# Antibody variants against a ChsH2 OB-fold protein

The target is a ChsH2 C-terminal OB-fold domain-containing protein from Pseudomonadota.

Target sequence: MTLPLLKPALYRAEGTPGEPGRPALLGGACRCGHTFFPWQTYGCERCGGHGDALTPLALGGRGTVESSAVVHLHPAADRLTPFTIAAIRLDDGPVVRTLVTRQDGDAPLTPGDRVVAVLVQAGDASDLRFTRAD

Starting antibody Fv, numbered sequentially along each chain: VH: QVQLVQSGAEVKKPGASVKVSCKASGYTFKSHAIHWVRQAPGQGLEWMGYINALFDMIKYNEKFKGKATMTSDTSASTAYMELSSLRSDDTAVYYCARINPKKRVLDYWGQGTTVTVSS VL: DIVMTQSPSTLSASVGDRVTITCKASQSISNRLAWYQQKPGKAPKLLISDSNKLHSGVPSRFSGSGSGTEFTLTISSLQPDDFATYFCQQYEYYPFTFGQGTKLEIK

Backbone model:
């Protein structure tokens, strides 16, 4: 019944305690205090800590738009244009660049808009998008 | 309130297996990894490893690879640890504990499960 | 593996005494050191994290200090309820490792 996740290394359908009804993004925390997305062990962008310095951390699916852009032309033939990419600062800390979705007639996203994570159908899979909260 | 409740004491013969359970409540089970720690009689504490169900990650202390198998059942909010090919030196109290992922500290512990291996 | 060495192994003290327990790591663990209290038949209870951060609900007579390789747990005025075994634990590197414990006995 439920479609498989397109990118199961990046998110889960199960939410965090602060956002139990939203998908969680699979991020990490460094012992220096920095939080990041996605989960990886190559190195903390703030302090260079790596390997065991890093700990998996589920991130809530709520954030604020920092910037957005509409992409009208894209080299990959597998992506419909136009589409919107936004830089979203998650309430849990990291900034993520990701696709956003909006209903017909919605105003364009602007900095400061509140957004939430949702799973949408992408072919035979579910994929993560952000949409305006309200 | 966060609570970890473990299964009851076990007495086993050498060569047998045992599966210890650790049921979590008071928080979202997948949000924190579950660690396992053992304490042999009159001895200190030894870290055995963890299971992080959300990330599908398991890490074993190398000392316990092949001895311990960690699993979980998210729908029951329960972590399990199975010990195989039991020997008398596997006699110990086995604890589960929850990690704080930012601090990496074990902030809540189960009550412990005594496993006794004797002939 | 990082070896955690506690001293003393056993400590006898009277109610009201100031006691100090020492924990030494075989290499630097920064401030990633926790202290636990364990009473007979009970699970360990977290007292202090990050070397000196008191865990919620722990009485203020407990304090911790140190960084790098040497750490101390101090009880400023010993109470009867403090009779227990105390463990340090490093969590900077896997595998996590514990000190061998210090048994605190009330005279």
């Amino acid at each position: 019944m439920t479609l498989p996740l397109l990118k199961p290394a990046l998110y889960r359908a199960e939410g965090t305690p602060g956002e139990p009804g939203r998908p969680a993004l699979l991020g990490g925390a460094c012992r220096c205090g920095h939080t990041f997305f996605p989960w990886q062990t190559y190195g903390c962008e703030r302090c260079g800590g790596h390997g065991d310095a890093l700990t998996p951390l589920a991130l809530g699916g709520r954030g604020t738009v920092e910037s957005s852009a509409v992409v009208h032309l894209h080299p990959a033939a597998d992506r419909l244009t136009p589409f919107t990419i936004a830089a979203i600062r998650l309430d849990d800390g990291p900034v993520v660049r990701t696709l956003v979705t909006r209903q017909d007639g919605d105003a364009p996203l602007t900095p400061g808009d509140r957004v939430v994570a949702v799973l949408v159908q992408a072919g035979d899979a579910s994929d993560l998008r952000f949409t305006r909260a309200d | 309130q966060v609570q970890l409740v473990q299964s009851g004491a076990e007495v086993k013969k050498p060569g047998a297996s045992v599966k210890v359970s650790c049921k979590a409540s008071g928080y979202t089970f997948k949000s924190h990894a579950i660690h396992w720690v053992r304490q042999a009689p009159g001895q200190g504490l030894e870290w055995m490893g963890y299971i992080n169900a959300l990330f599908d990650m398991i890490k074993y202390n190398e000392k316990f690879k092949g001895k311990a198998t960690m699993t979980s059942d998210t729908s029951a909010s329960t972590a399990y640890m199975e010990l195989s090919s039991l020997r008398s030196d596997d006699t110990a109290v086995y604890y589960c504990a929850r990690i704080n992922p930012k601090k990496r500290v074990l902030d809540y512990w189960g009550q412990g499960t005594t496993v006794t291996v004797s002939s | 593996d990082i070896v955690m060495t506690q001293s003393p192994s056993t400590l006898s003290a009277s109610v009201g005494d100031r006691v100090t327990i020492t924990c030494k790591a075989s290499q630097s663990i920064s401030n990633r050191l926790a202290w636990y209290q364990q009473k007979p038949g009970k699970a360990p209870k977290l007292l202090i994290s990050d070397s000196n951060k008191l865990h919620s609900g722990v009485p203020s007579r407990f304090s911790g200090s140190g960084s790098g390789t040497e750490f101390t747990l101090t009880i400023s005025s010993l109470q009867p309820d403090d009779f227990a075994t105390y463990f340090c634990q490093q969590y900077e590197y896997y595998p996590f490792t514990f000190g061998q414990g210090t048994k605190l006995e009330i005279k």

Every structure and effect described here is predicted, and none rests on a binding measurement.

## Trial 1

The heavy-chain edits are L54->T, F55->Y and R104->T. L54 touches target R12 and L26, its backbone hydrogen-bonding to R12, while F55 lies against target L26, W39, P56, L57 and A58. R104 hydrogen-bonds to target T55 and the D52 backbone.

Predicted binding is much weaker, so the starting design remains the parent sequence. The variant cannot be placed reliably on the target. Hydroxyl groups may suit the hydrophobic patch poorly, though losing the arginine could also matter.

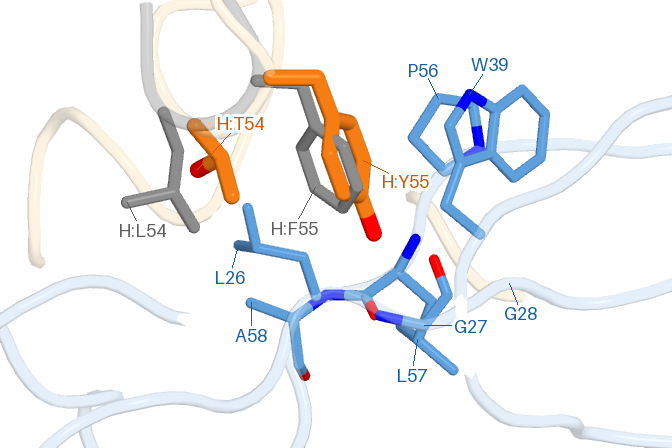
Heavy-chain F55->Y and L54->T overlaid on the parent pose near target L26, W39 and P56, with old side chains gray, new ones orange and target residues blue. Only one of the repeated predictions is pictured each time, with dashes for its possible hydrogen bonds; the text counts only contacts that most of the models share.

## Trial 2

Light-chain R32->K and Y94->W come together. R32 touches target R31 and hydrogen-bonds to its backbone; Y94 rests against target D52 and bonds to it through its own backbone.

The pair is predicted to be deleterious and is dropped. No dependable binding geometry emerges. Both edits preserve chemical class, which suggests that exact shape matters in at least one position.

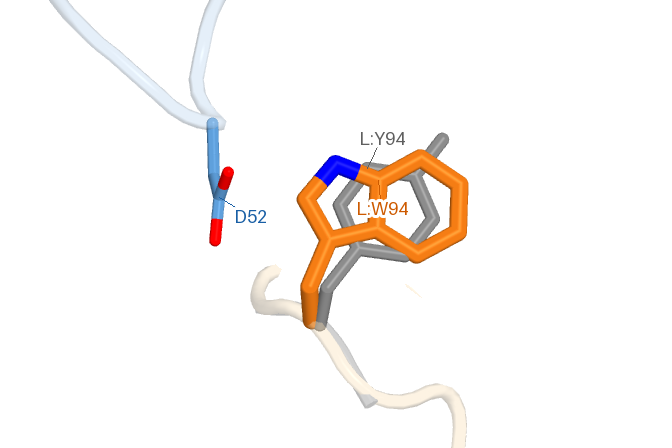
Light-chain Y94->W overlaid on the parent pose beside target D52.

## Trial 3

Heavy-chain F55->G removes the CDR-H2 ring that meets target L26, W39, P56, L57 and A58.

The modelled interaction gets much weaker, and F55 stays. Although the variant's placement is uncertain, this single edit isolates the position. Glycine probably leaves the hydrophobic patch uncovered and may also loosen the loop.

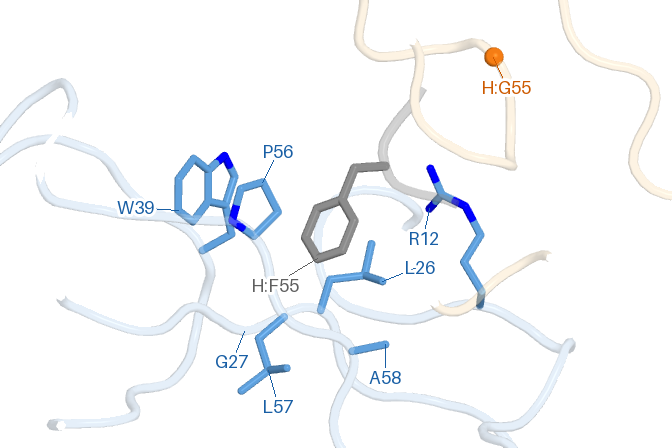
Heavy-chain F55->G overlaid on the parent pose near target L26, W39, P56 and L57.

## Trial 4

Heavy-chain S31->D and K102->R alter CDR-H1 and CDR-H3. S31 touches target P17, and K102 lies along target L57.

Predicted binding is much stronger, and both edits enter the parent sequence. D31 forms a salt bridge with target R12, while R102 keeps the L57 contact and hydrogen-bonds to the target D92 backbone. Heavy-chain L54 trades target R12 and L26 for P56 and L57, and heavy-chain K59 meets target D52. Charge pairing and arginine's longer reach are both plausible causes, but their shares cannot be separated.

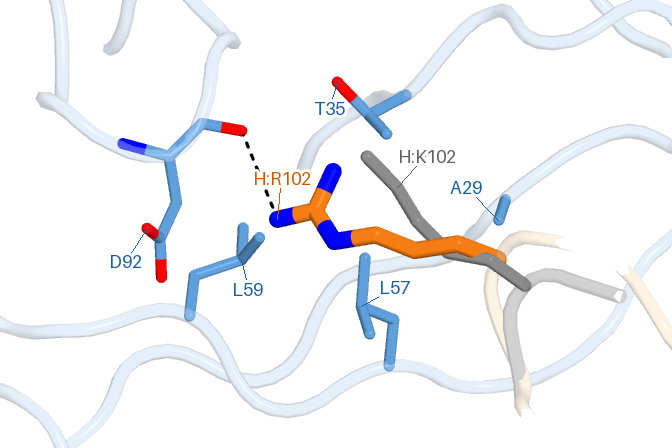
Heavy-chain K102->R near target L57, L59 and D92.

## Trial 5

Heavy-chain T28->I replaces a threonine that only grazes target R12, E14 and P17.

The edit is predicted to be beneficial and is carried forward. I28 settles against target T16. Isoleucine keeps threonine's branching while offering more nonpolar surface, which likely fits this target loop more closely.

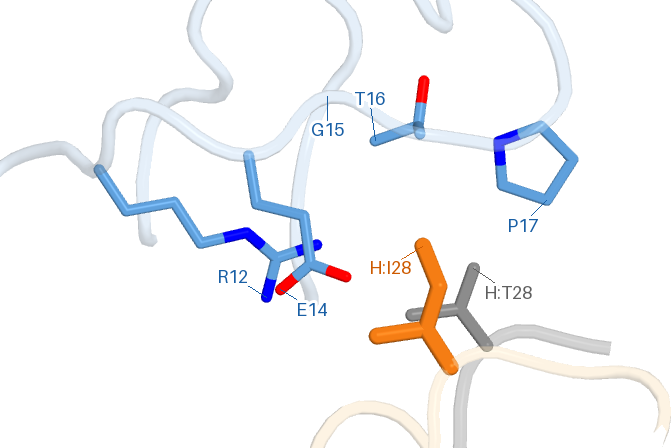
Heavy-chain T28->I beside target R12, E14, T16 and P17.

## Trial 6

Heavy-chain I28->T and R104->G accompany light-chain R32->Y. I28 touches target T16. R104 now lies against target R31, despite their like charges, and bonds to the target D52 backbone. R32 bonds to the backbone of target R31.

This combination is predicted to be very harmful and is discarded. Without a trustworthy pose, the new contacts are unknown. Giving up a nonpolar contact and both arginines may weaken several parts of the interface at once.

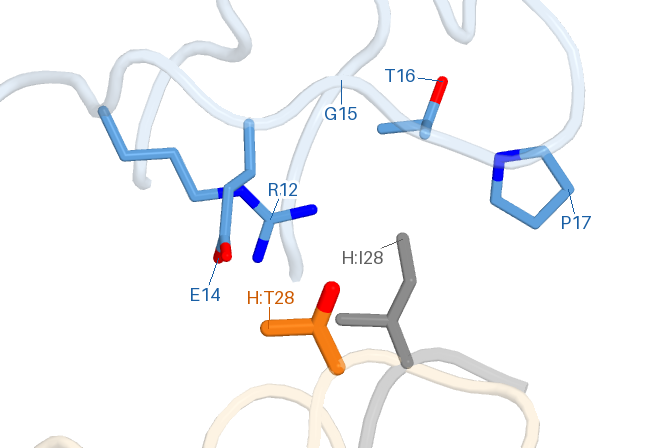
Heavy-chain I28->T near target T16 and P17.

## Trial 7

Heavy-chain D31->N puts a neutral amide in place of the carboxylate paired with target R12.

Predicted binding is far weaker, so D31 is retained. The variant has no well-defined placement. Because asparagine is nearly the same size as aspartate, the negative charge is probably what this position contributes.

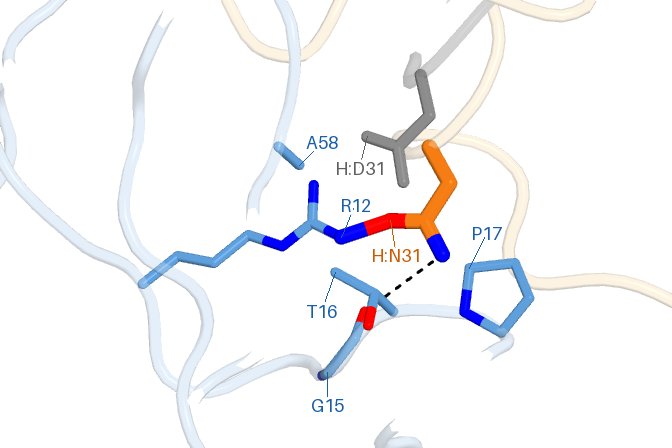
Heavy-chain D31->N near target R12 and P17.

## Trial 8

Heavy-chain I99->L changes a CDR-H3 residue with no consistent target contact.

The modelled interaction gets stronger, and L99 joins the parent sequence. It merely brushes target T55, while heavy-chain I28 gains contact with target P17. These small changes do not clearly explain the result; the different branching may help the loop settle.

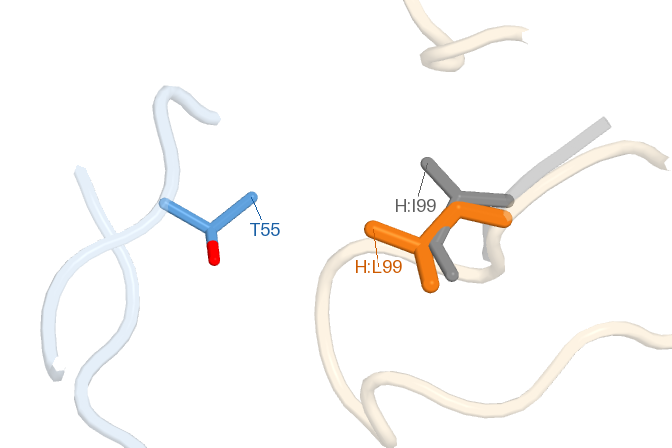
Heavy-chain I99->L beside target T55.

## Trial 9

Heavy-chain R104->G is combined with light-chain N31->K and H55->Q. R104 contacts target R31 and the D52 backbone, whereas neither light-chain residue steadily engages the target.

The set is predicted to be strongly deleterious, leaving the parent sequence unchanged. None of the new residues makes a lasting contact, and light-chain Y93 loses touch with target R31. Removing the arginine is the likeliest cause, although indirect effects of the other edits remain possible.

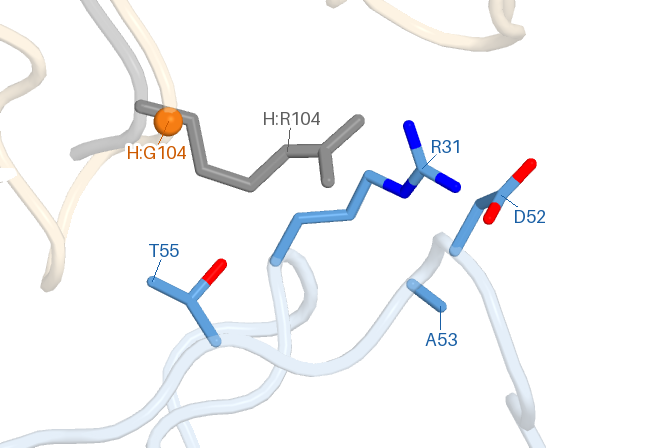
Heavy-chain R104->G near target R31, D52 and T55.

## Trial 10

The edits are heavy-chain N52->L and light-chain E92->Y and Y93->I. N52 skims target P56, E92 forms a salt bridge with target R31, and Y93 leans on that same arginine.

Together they are predicted to be helpful, and all three are kept. L52 sits against target P56, while heavy-chain L54 loses target L57. Y92 lies against target R31 and hydrogen-bonds to it through its own backbone, whereas I93 hardly reaches it. Nonpolar cover for the proline and an aromatic face for the arginine may outweigh the lost salt bridge.

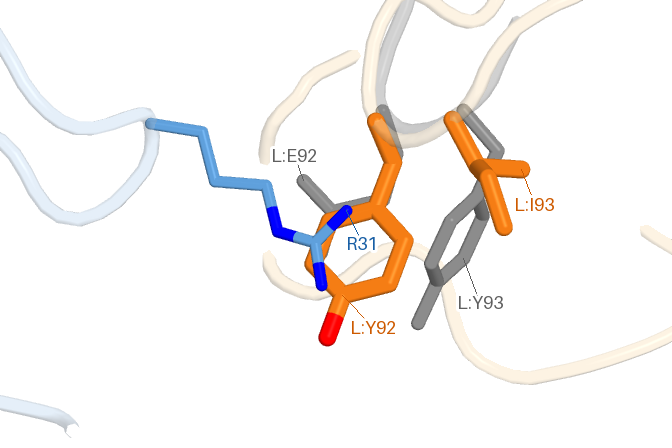
Light-chain E92->Y and Y93->I around target R31.

## Trial 11

Heavy-chain L54->I moves the branch point of a side chain touching target P56.

Predicted binding is weaker, and leucine stays. I54 keeps P56 and adds target L26, so the contacts do not account for the loss. Branching nearer the backbone may strain CDR-H2.

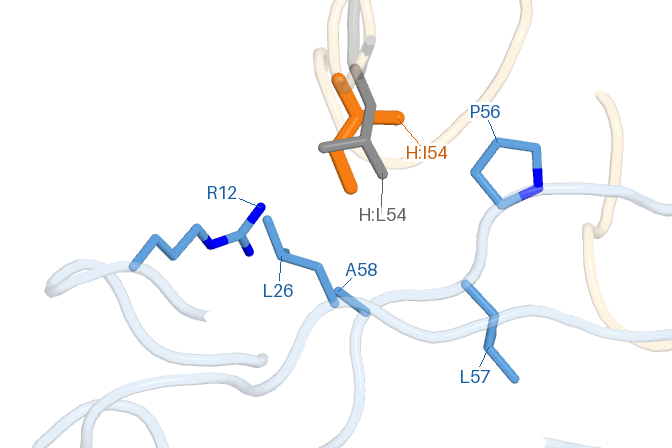
Heavy-chain L54->I near target L26 and P56.

## Trial 12

Heavy-chain F55->I and R104->H are paired. F55 covers target L26, W39 and P56, while R104 meets target R31 and bonds to the D52 backbone.

The modelled interaction gets far weaker, and neither edit is adopted. I55 keeps W39 and P56 but misses L26. H104 touches target C30, R31 and T55, bonding to T55 instead of D52. Heavy-chain M57 and K59 lose target W39 and D52, respectively, although heavy-chain L54 gains target L57 and light-chain R32 closes against target R31. The added contacts apparently cannot offset reduced coverage of the hydrophobic patch, a looser hold on D52, or both.

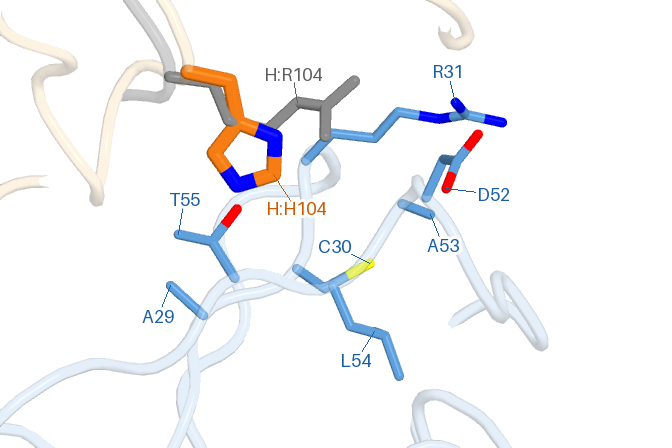
Heavy-chain R104->H among target C30, R31, D52 and T55.

## Trial 13

Heavy-chain D31->Q and R102->Y come with light-chain I93->W. D31 pairs with target R12. R102 touches target L57 and holds target D92 by a salt bridge and a hydrogen bond to its backbone. I93 grazes target R31.

The edits are predicted to be very harmful and are set aside. The pose shifts, with Q31 meeting target G15, T16 and P17, Y102 keeping only L57, and W93 reaching target R31, D52 and A53. Heavy-chain I28 loses target T16, and heavy-chain L54 moves from target P56 to R12. Losing both salt bridges probably costs more than the new surface contact returns, consistent with trial 7.

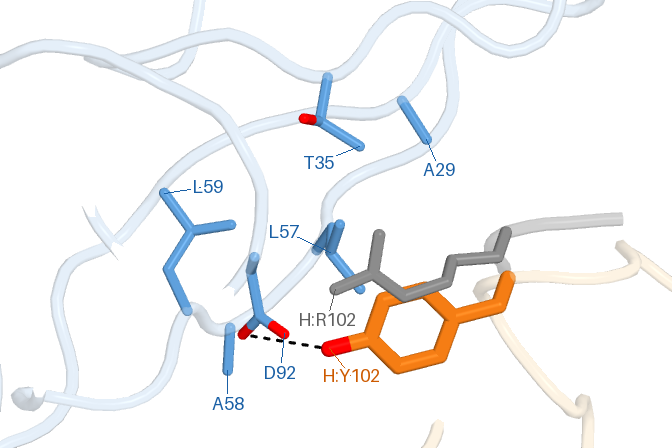
Heavy-chain R102->Y near target L57 and D92.

## Trial 14

Heavy-chain I28->E and light-chain Y92->E introduce two carboxylates. I28 rests on target T16 and P17, and Y92 on target R31.

Predicted binding is much weaker, so the parent sequence stands. E28 only brushes target R12. E92 preserves the contact and backbone hydrogen bond with R31 and adds a salt bridge. The lost nonpolar contact at heavy-chain 28 is the more visible explanation, but the missing tyrosine ring may contribute.

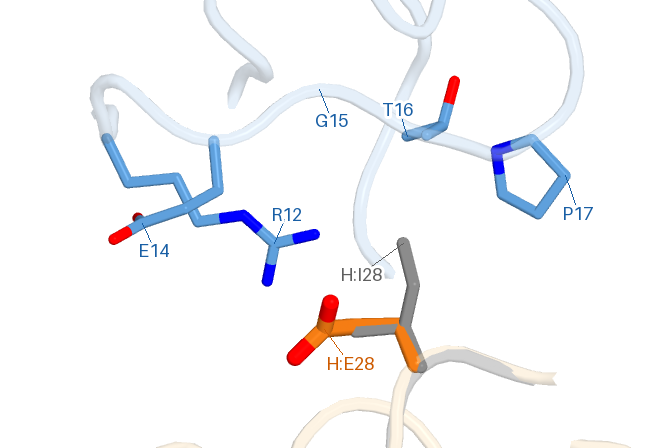
Heavy-chain I28->E near target R12, T16 and P17.

## Trial 15

Heavy-chain R104->G joins light-chain R32->Y and Y92->E. All three parent residues engage target R31, and R104 also bonds to the target D52 backbone.

The modelled interaction gets weaker, and the edits are not kept. G104 makes no steady contact, and heavy-chain K59 no longer rests on target D52. Around target R31, Y32 makes contact without the former hydrogen bond, E92 forms a salt bridge, and light-chain Y91 adds a backbone hydrogen bond. Heavy-chain P101 also reaches target T55. Better charge matching near R31 may partly compensate for the losses at D52.

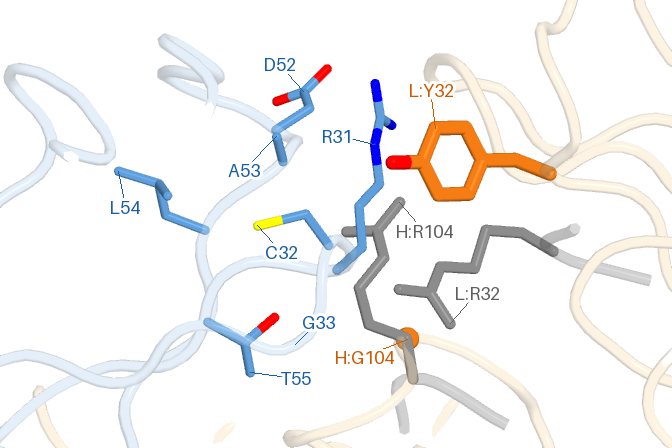
Heavy-chain R104->G and light-chain R32->Y near target R31, D52 and T55.

## The best design

The best design is the parent sequence from trial 10, with much stronger predicted binding than the start and a confidently modelled interface. It carries heavy-chain T28->I, S31->D, N52->L, I99->L and K102->R, plus light-chain E92->Y and Y93->I.

Final sequence: VH: QVQLVQSGAEVKKPGASVKVSCKASGYIFKDHAIHWVRQAPGQGLEWMGYILALFDMIKYNEKFKGKATMTSDTSASTAYMELSSLRSDDTAVYYCARLNPRKRVLDYWGQGTTVTVSS VL: DIVMTQSPSTLSASVGDRVTITCKASQSISNRLAWYQQKPGKAPKLLISDSNKLHSGVPSRFSGSGSGTEFTLTISSLQPDDFATYFCQQYYIYPFTFGQGTKLEIK

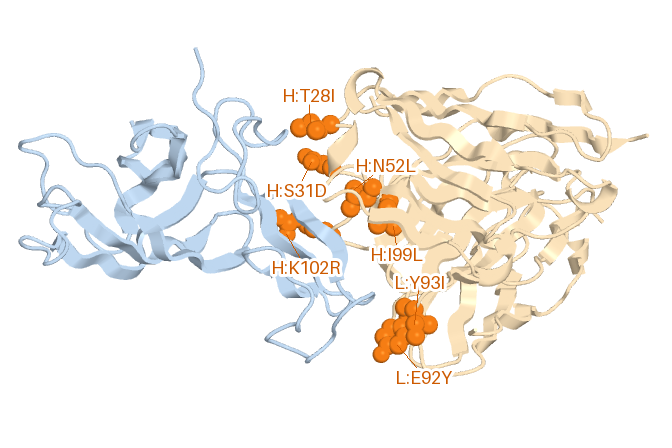
The whole final complex, with the target pale blue, the binder pale orange and side chains that differ from the start as orange spheres.

## What this target wants from a binder

The predictions favor a hydrophobic center flanked by charged contacts. Heavy-chain F55 covers target L26, W39 and P56, supported by heavy-chain L52, L54 and M57. Single heavy-chain edits give the clearest preferences: phenylalanine over glycine at 55, a negative charge at 31 facing target R12, nonpolar isoleucine at 28 beside target T16 and P17, and leucine over isoleucine at 54 and 99.

Combined edits suggest, less firmly, arginine at heavy-chain 102 to reach target D92 and at heavy-chain 104 to reach the target D52 backbone. They also favor light-chain R32 and Y92 around target R31, and light-chain Y94 beside target D52.

The changes to avoid, by these predictions, are shrinking heavy-chain F55 or R104, neutralizing heavy-chain D31 and making heavy-chain 28 polar. Extra contacts alone do not ensure stronger predicted binding, especially when they come at the expense of these anchors.